# Minibinder edits against a DUF6393 family protein

The target is a DUF6393 family protein from Pseudomonadota, or possibly one domain of it.

Target sequence: MSRLLQEVFSSPVPTGFQQVDVSARVRTIVPMGKTRSQVLAALETVSSSKIVIDLPEQLVVRHDKGRPMLDPDARSVVMTFSFNKQHNLTGVRAVYLKSQ

Starting minibinder, 86 residues: DLSYPLKEVKKMLKIADKLSPSSRKRFYKGAKQFLKTVDAYENLGESSEGYLEVRVHYKLTAEEYFEDMQKIFDKDGLLEEVLNAN

This is the structural model for those sequences.
Amino acid sequence: MSRLLQEVFSSPVPTGFQQVDVSARVRTIVPMGKTRSQVLAALETVSSSKIVIDLPEQLVVRHDKGRPMLDPDARSVVMTFSFNKQHNLTGVRAVYLKSQ
Amino acid sequence: DLSYPLKEVKKMLKIADKLSPSSRKRFYKGAKQFLKTVDAYENLGESSEGYLEVRVHYKLTAEEYFEDMQKIFDKDGLLEEVLNAN
Repeated sequence: MSRLLQEVFSSPVPTGFQQVDVSARVRTIVPMGKTRSQVLAALETVSSSKIVIDLPEQLVVRHDKGRPMLDPDARSVVMTFSFNKQHNLTGVRAVYLKSQ
Repeated sequence: DLSYPLKEVKKMLKIADKLSPSSRKRFYKGAKQFLKTVDAYENLGESSEGYLEVRVHYKLTAEEYFEDMQKIFDKDGLLEEVLNAN
């Protein structure tokens, strides 16, 4: 997870309100069938990550680089992980966005 | 929902001339970006893939601008005046 975020944040900064879909990249690290606990363990490797929504069926996490008012290139990746009733991963969405 | 941050920033704009010149410059720059972010959040459609992620991003980004603008007013001793304004 940490290396993937380093690679994404090293890629070109999105322009304006551009939405960069990085879901496929996240799925290579966190494939379908992973448990909710395995997803949480992967996220614990990243100190910049904050859980925004924490439900049995859904995790939404924001990963930040920079602070908007201080860094003109401040940016985030927001990830949504969806789980079935057995707590196995059934969906991943991830978007890379500029804060300014 | 960004109604409260938006109301507070509008109050900040009314008394921003009381800030020190450096604080005022930083505040106006931040307020411009905050208002753009709020506008993007308010006009975001529900039909696109990644809608939830985009909403989360703009909401939290606007809240971060708001927090930092409050810190500017607090540093200049004006935060209580903002909170007590109508």

The site spans target strands bearing Val52, Val60, Val78, Val95 and Leu97 alongside the charged Arg62 and Arg93. Target loops add Phe17, Gln19, Arg67, Pro68, Met69, Ser99 and Gln100. The binder meets this surface mainly through helix 3.

Nothing here is measured in a lab: structures and outcomes alike are computed predictions. Each mutant is made from, and compared with, the best design so far, called the parent. Edited residues are always the binder's.

## Glycine in place of Leu60

Leu60, in helix 3, rests against the target's Val52 and Arg62. With glycine, the predicted interface is far less stable, and the edit is dropped. No reliable bound pose emerges. Glycine removes the side chain and tends to destabilize helices, and either could be responsible.

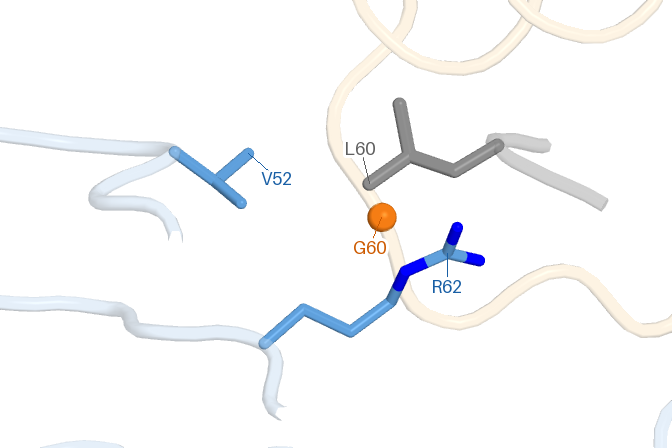
Glycine in place of Leu60, overlaid on the parent's pose, with the old residue gray, the new orange, and target Val52 and Arg62 blue. Here and below, any dashes link polar atoms that lie close in one sampled model; the description keeps to bonds found in a majority of the models.

## Asparagine in place of Thr61

Thr61, in helix 3, hydrogen bonds to target Arg62 and touches Pro68 and Ser99. With asparagine, the modelled interaction suffers, so threonine stays. Asparagine keeps the Arg62 bond and adds one to the Ser99 backbone, but leaves Pro68. Threonine's methyl group may suit that nonpolar ring better.

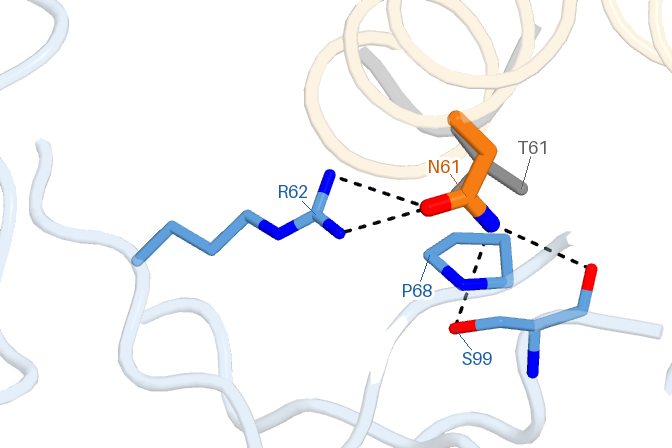
Asparagine in place of Thr61, with target Arg62, Pro68 and Ser99.

## Phenylalanine in place of Thr61

The same threonine, between target Arg62, Pro68 and Ser99, becomes phenylalanine. Set against the parent, this mutant is a far weaker predicted binder and is discarded. The ring lies against target Arg75, Ser76 and Leu97 through Ser99, giving up Arg62 and Pro68, while binder His57 loses its bond to the target's Lys98 backbone. The bulk probably displaces neighboring contacts.

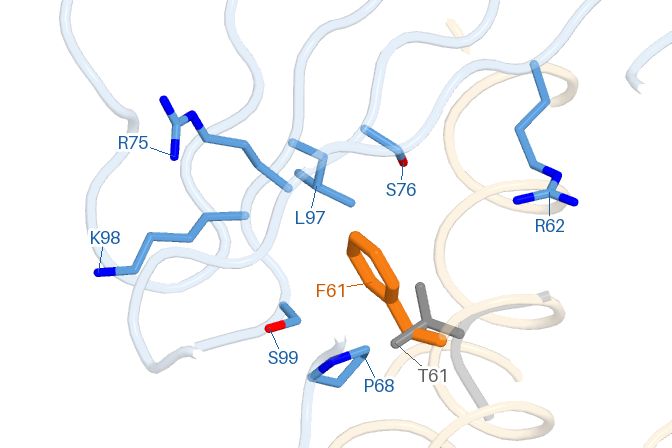
Phenylalanine in place of Thr61, with target Arg62, Pro68, Arg75, Ser76 and Leu97 through Ser99.

## Tryptophan in place of Lys71

Lys71, in helix 3, sits near another positive charge, target Arg67. With tryptophan, predicted binding is greatly diminished, so lysine stays. The mutant cannot be placed on the target with confidence. Removing a repulsion might have been expected to help, and the contacts do not explain the loss.

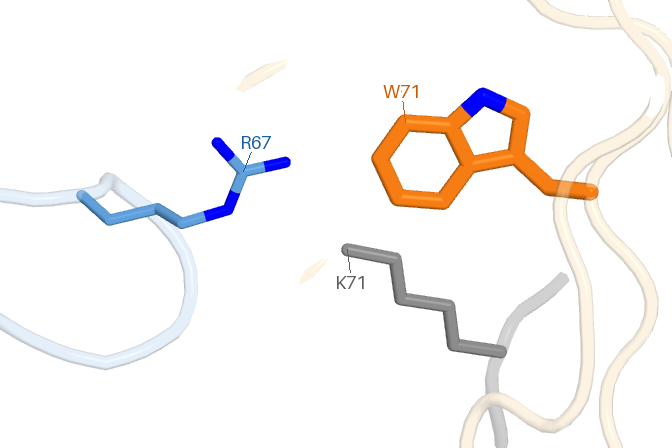
Tryptophan in place of Lys71, overlaid on the parent's pose beside target Arg67.

## Tyrosine in place of His57

His57, in helix 3, lies against target Leu97 and Ser99 and hydrogen bonds to the Lys98 backbone. Grafting tyrosine onto the parent loosens its predicted grip, and the edit is dropped. Tyrosine bonds to the Ser99 backbone instead, while binder Thr61 and Glu64 lose some packing. The longer side chain may fit this space less well.

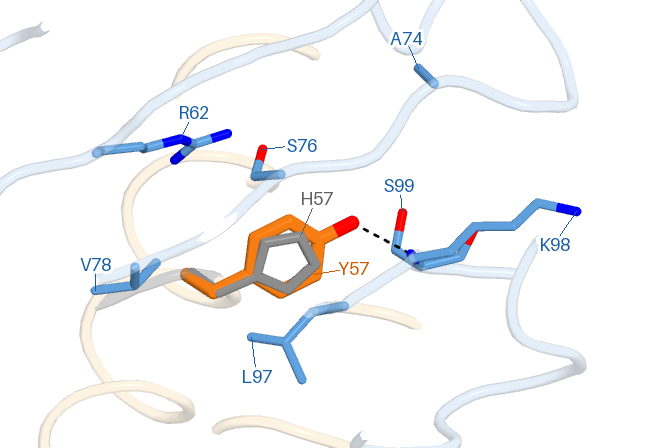
Tyrosine in place of His57, with target residues including Ser76, Leu97, Lys98 and Ser99.

## Threonine in place of His57

Threonine replaces the same histidine, the partner of the target's Lys98 backbone. The modelled interface is far less stable, and histidine stays. The bound pose is uncertain, but a short, branched side chain plausibly cannot reach that backbone.

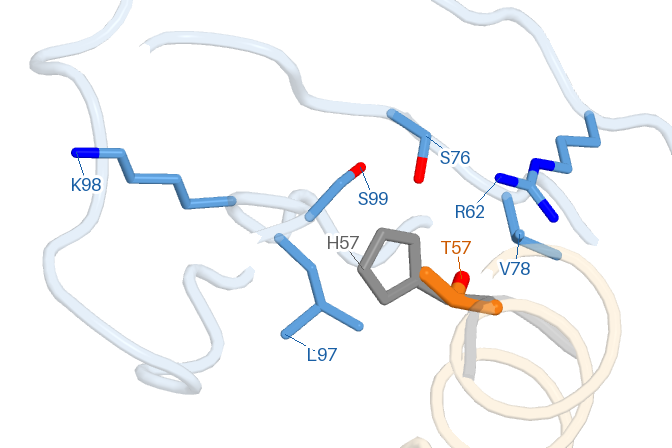
Threonine in place of His57, with target residues including Leu97, Lys98 and Ser99.

## Serine in place of Glu67

Glu67, in helix 3, forms a salt bridge with target Arg67. With serine, the predicted interaction is essentially unaffected, and the parent stands. Serine makes no lasting target contact. The bridge seems dispensable, perhaps because binder Asp68 also pairs with that arginine.

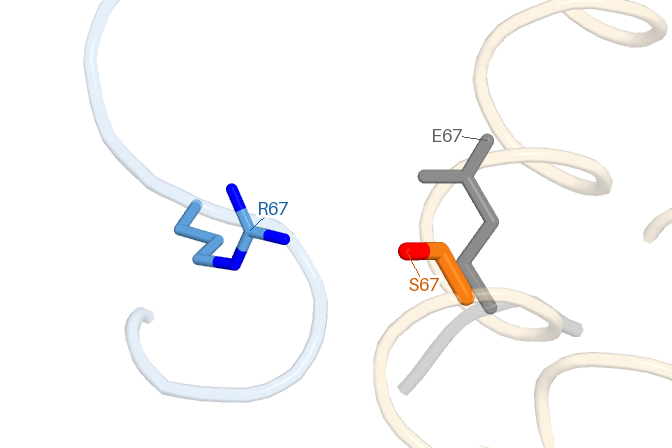
Serine in place of Glu67, with target Arg67.

## Phenylalanine in place of Thr37

Thr37, in helix 2, only grazes target Ser99. Set against the parent, the phenylalanine mutant is a stronger predicted binder, and it becomes the new parent.

The ring contacts target Phe17, Ser99 and Gln100, probably filling space that threonine leaves open. Elsewhere, binder Lys36 meets target Phe17, binder Glu53 settles against target Thr80, and binder Tyr65 bonds to the target's Ser99 backbone, although binder Val54 leaves target Leu97.

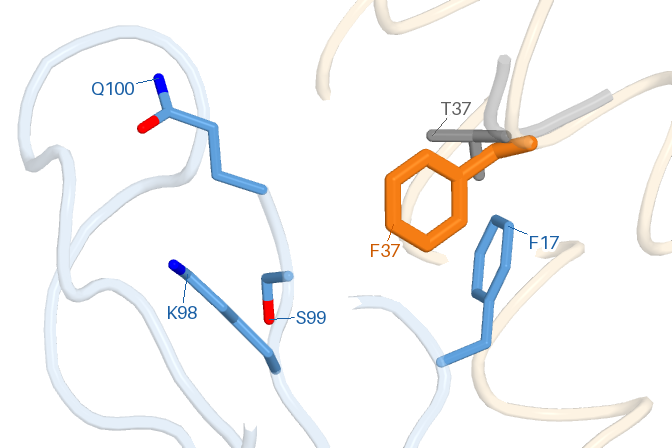
Phenylalanine in place of Thr37, with target Phe17, Lys98, Ser99 and Gln100.

## Glutamine in place of Glu64

Glu64, in helix 3, forms a salt bridge with target Arg62, touches Pro68 and lies near the target's negative Asp64. With glutamine, predicted binding is roughly preserved, and the parent stands. Glutamine hydrogen bonds to Arg62 and keeps the Pro68 contact. Relief of the repulsion may offset the lost bridge.

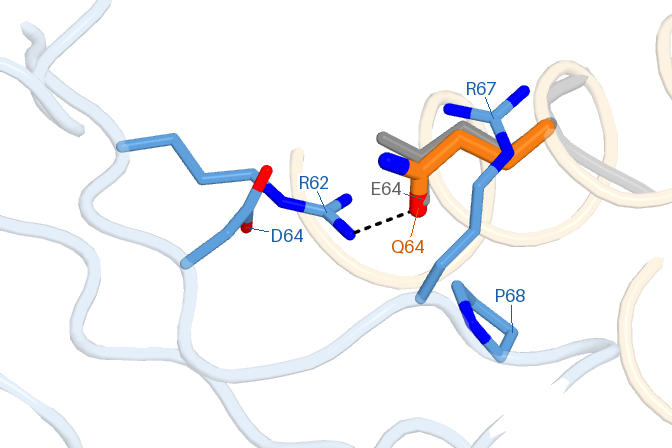
Glutamine in place of Glu64, with target Arg62, Asp64, Arg67 and Pro68.

## Leucine in place of Met69

The binder's Met69, in helix 3, touches the target's own Met69. Grafting leucine onto the parent leaves its predicted grip about unchanged, and the edit is not kept. Leucine has no persistent target contact, so the methionine pairing appears unnecessary.

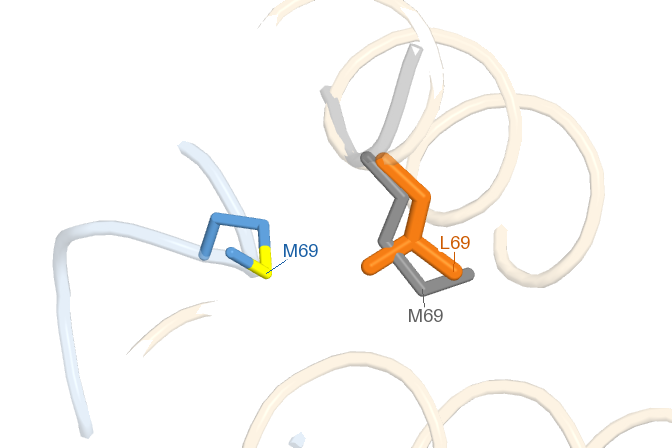
Leucine in place of binder Met69, with target Met69.

## Glutamine in place of Met69

Glutamine replaces the same methionine, opposite target Met69. The predicted interface is far less stable, so methionine stays. Glutamine also lacks a lasting target contact, but here the changes elsewhere include loss of the bond between binder His57 and the target's Lys98 backbone. Since leucine is tolerated, a hydrophobic side chain may help hold the binder in shape.

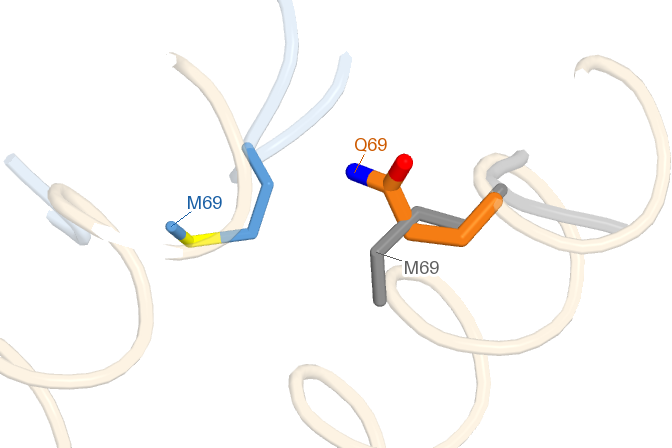
Glutamine in place of binder Met69, with target Met69.

## Asparagine in place of Gly50

Gly50, in the loop before helix 3, just brushes target Arg93. With asparagine, the modelled interaction benefits, and this mutant, which also carries Phe37, becomes the parent.

Asparagine hydrogen bonds to target Gln19 and Arg93 and rests on Val95, while binder Glu53 gains contact with the same arginine. An amide can both donate and accept hydrogen bonds, which likely anchors the loop to this polar patch.

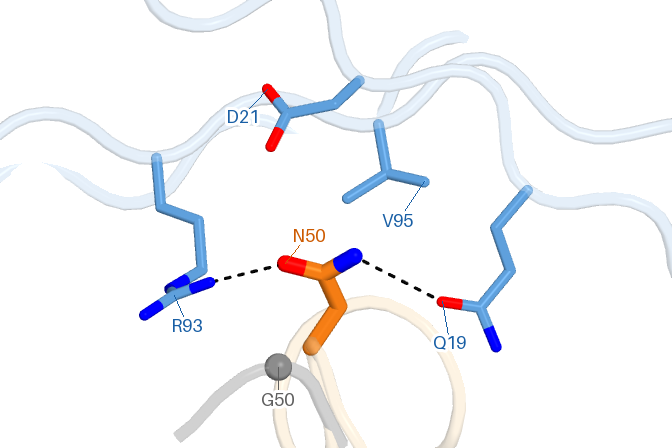
Asparagine in place of Gly50, with target Gln19, Asp21, Arg93 and Val95.

## Leucine in place of Gln33

Gln33, in helix 2, leans on target Gln100. The leucine mutant is predicted to bind about as well as the parent, which stays. Leucine makes the same contact, suggesting that the amide is not needed.

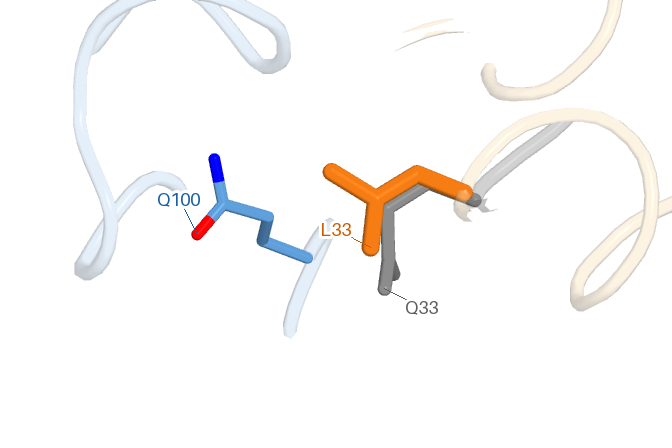
Leucine in place of Gln33, with target Gln100.

## Lysine in place of Glu49

The loop residue Glu49 lies near target Asp21, also negative. With lysine, predicted binding is roughly preserved, and the edit is not kept. Lysine only skims target Gln19 and forms no salt bridge with Asp21, which may be why reversing the charge gains nothing.

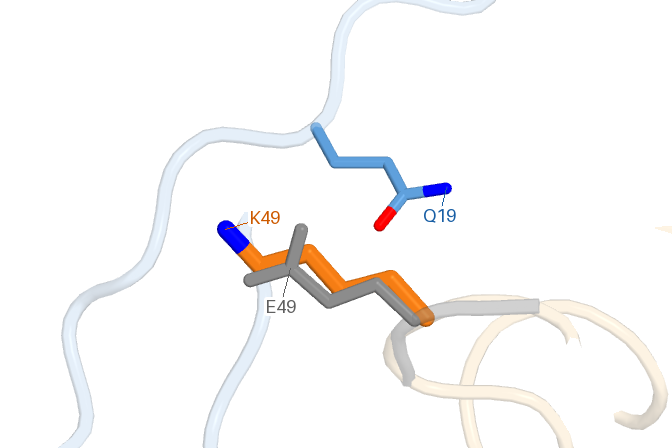
Lysine in place of Glu49, with target Gln19.

## Methionine in place of His57

In the current parent, His57 bonds to target Arg62 as well as the Lys98 backbone. Grafting in methionine greatly loosens the predicted grip, so histidine stays. Methionine touches target Val78 and Leu97 through Ser99 but makes neither bond, and binder Thr61 also loses its bond to Arg62. Packing alone apparently cannot replace histidine's polar ring.

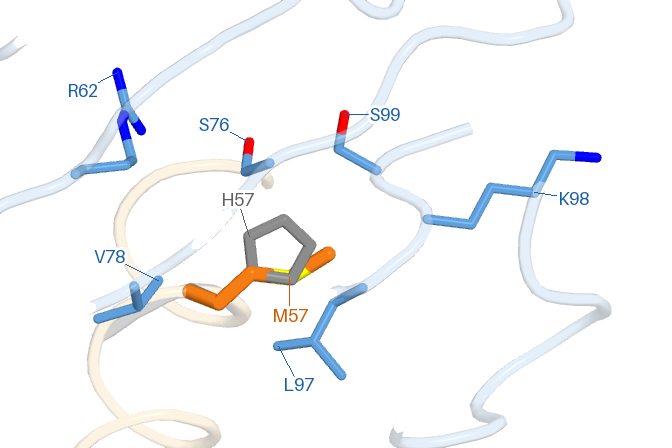
Methionine in place of His57, with target residues including Arg62, Val78 and Lys98.

## Lysine in place of Leu52

Leu52, early in helix 3, contacts target Val60. With lysine, the modelled interface is about as stable as before, and the parent stands. Lysine still touches Val60 and adds a hydrogen bond to target Gln58, which may gain little because water competes for both partners.

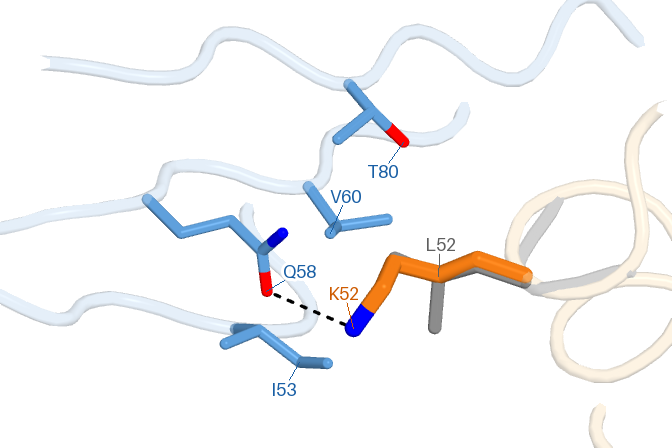
Lysine in place of Leu52, with target Ile53, Gln58, Val60 and Thr80.

## Aspartate in place of Glu64

Aspartate shortens the side chain that pairs with target Arg62 and touches Pro68. The predicted interaction is essentially unaffected, and glutamate stays. Both contacts persist, as does the nearby charge of target Asp64, though binder His57 loses its Arg62 bond. Exact length seems unimportant here.

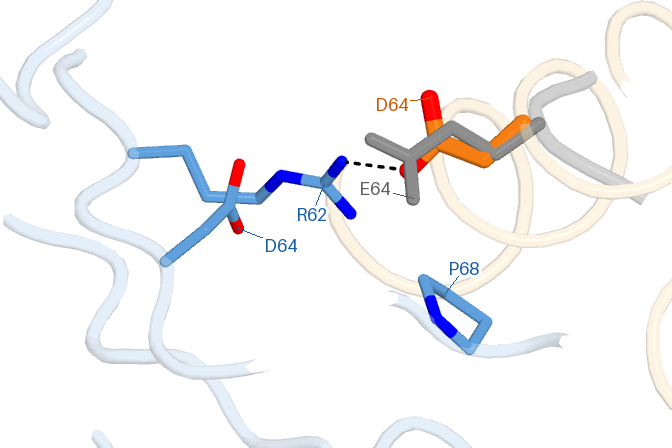
Aspartate in place of binder Glu64, with target Arg62, Asp64 and Pro68.

## Arginine in place of Lys36

Lys36, in helix 2, lies against target Phe17. Set against the parent, the arginine mutant is a roughly equivalent predicted binder and is not kept. Arginine meets the same ring, so either long side chain appears to serve.

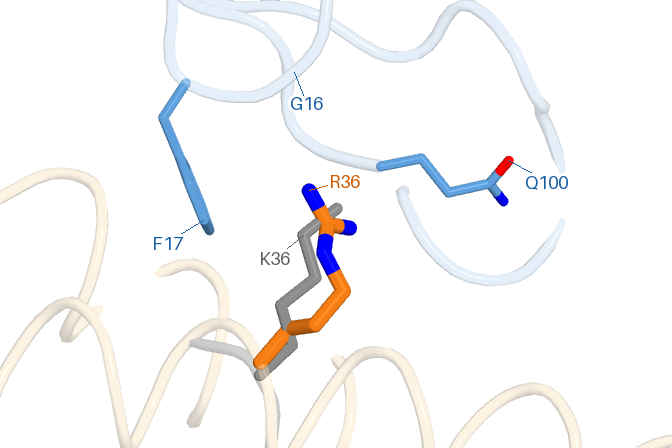
Arginine in place of Lys36, with target Gly16, Phe17 and Gln100.

## Leucine in place of Arg26

Arg26, in helix 2, scarcely reaches target Met69. With leucine, predicted binding is roughly preserved, and the parent stands. Leucine does nestle against that methionine, but may add little because helix 3 already contacts it.

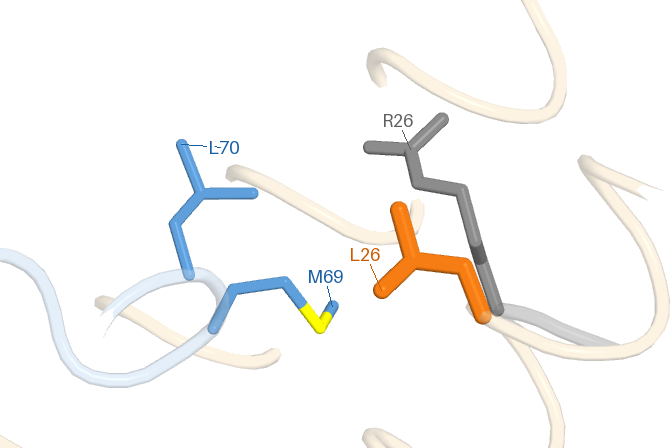
Leucine in place of Arg26, with target Met69 and Leu70.

## The resulting design and what the target favors

The best design carries phenylalanine in place of Thr37 and asparagine in place of Gly50. It is predicted to bind far better than the starting design, with a confidently modelled interface.

Final sequence: DLSYPLKEVKKMLKIADKLSPSSRKRFYKGAKQFLKFVDAYENLGESSENYLEVRVHYKLTAEEYFEDMQKIFDKDGLLEEVLNAN

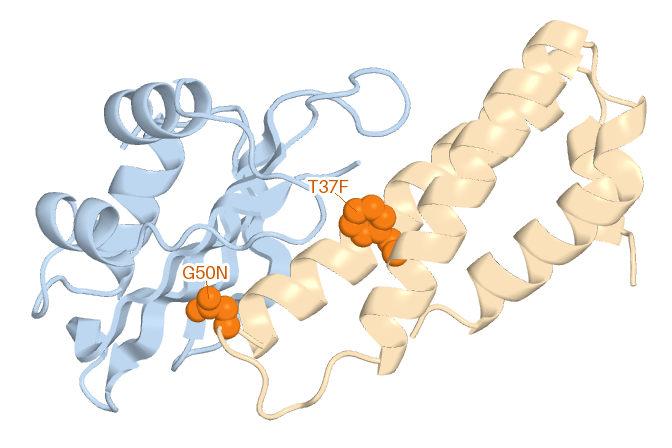
The final complex, with the target pale blue, the binder pale orange, and binder Phe37 and Asn50 as orange spheres.

The predictions favor an interface centered on binder helix 3, with histidine at 57 to bond to the target's Lys98 backbone, leucine at 60 against target Val52 and Arg62, and a compact threonine at 61 between target Arg62 and Pro68. They also favor an aromatic ring at binder position 37, beside target Phe17, and an amide at 50 to reach target Gln19 and Arg93. Binder position 64 accepts an acid or amide that engages target Arg62, while the edits tried at 26, 33, 36, 49, 52 and 67 make little difference.

The predictions argue against replacing the binder's His57, and against glycine at 60, asparagine or a bulky ring at 61, polar glutamine at the hydrophobic position 69, and tryptophan at 71.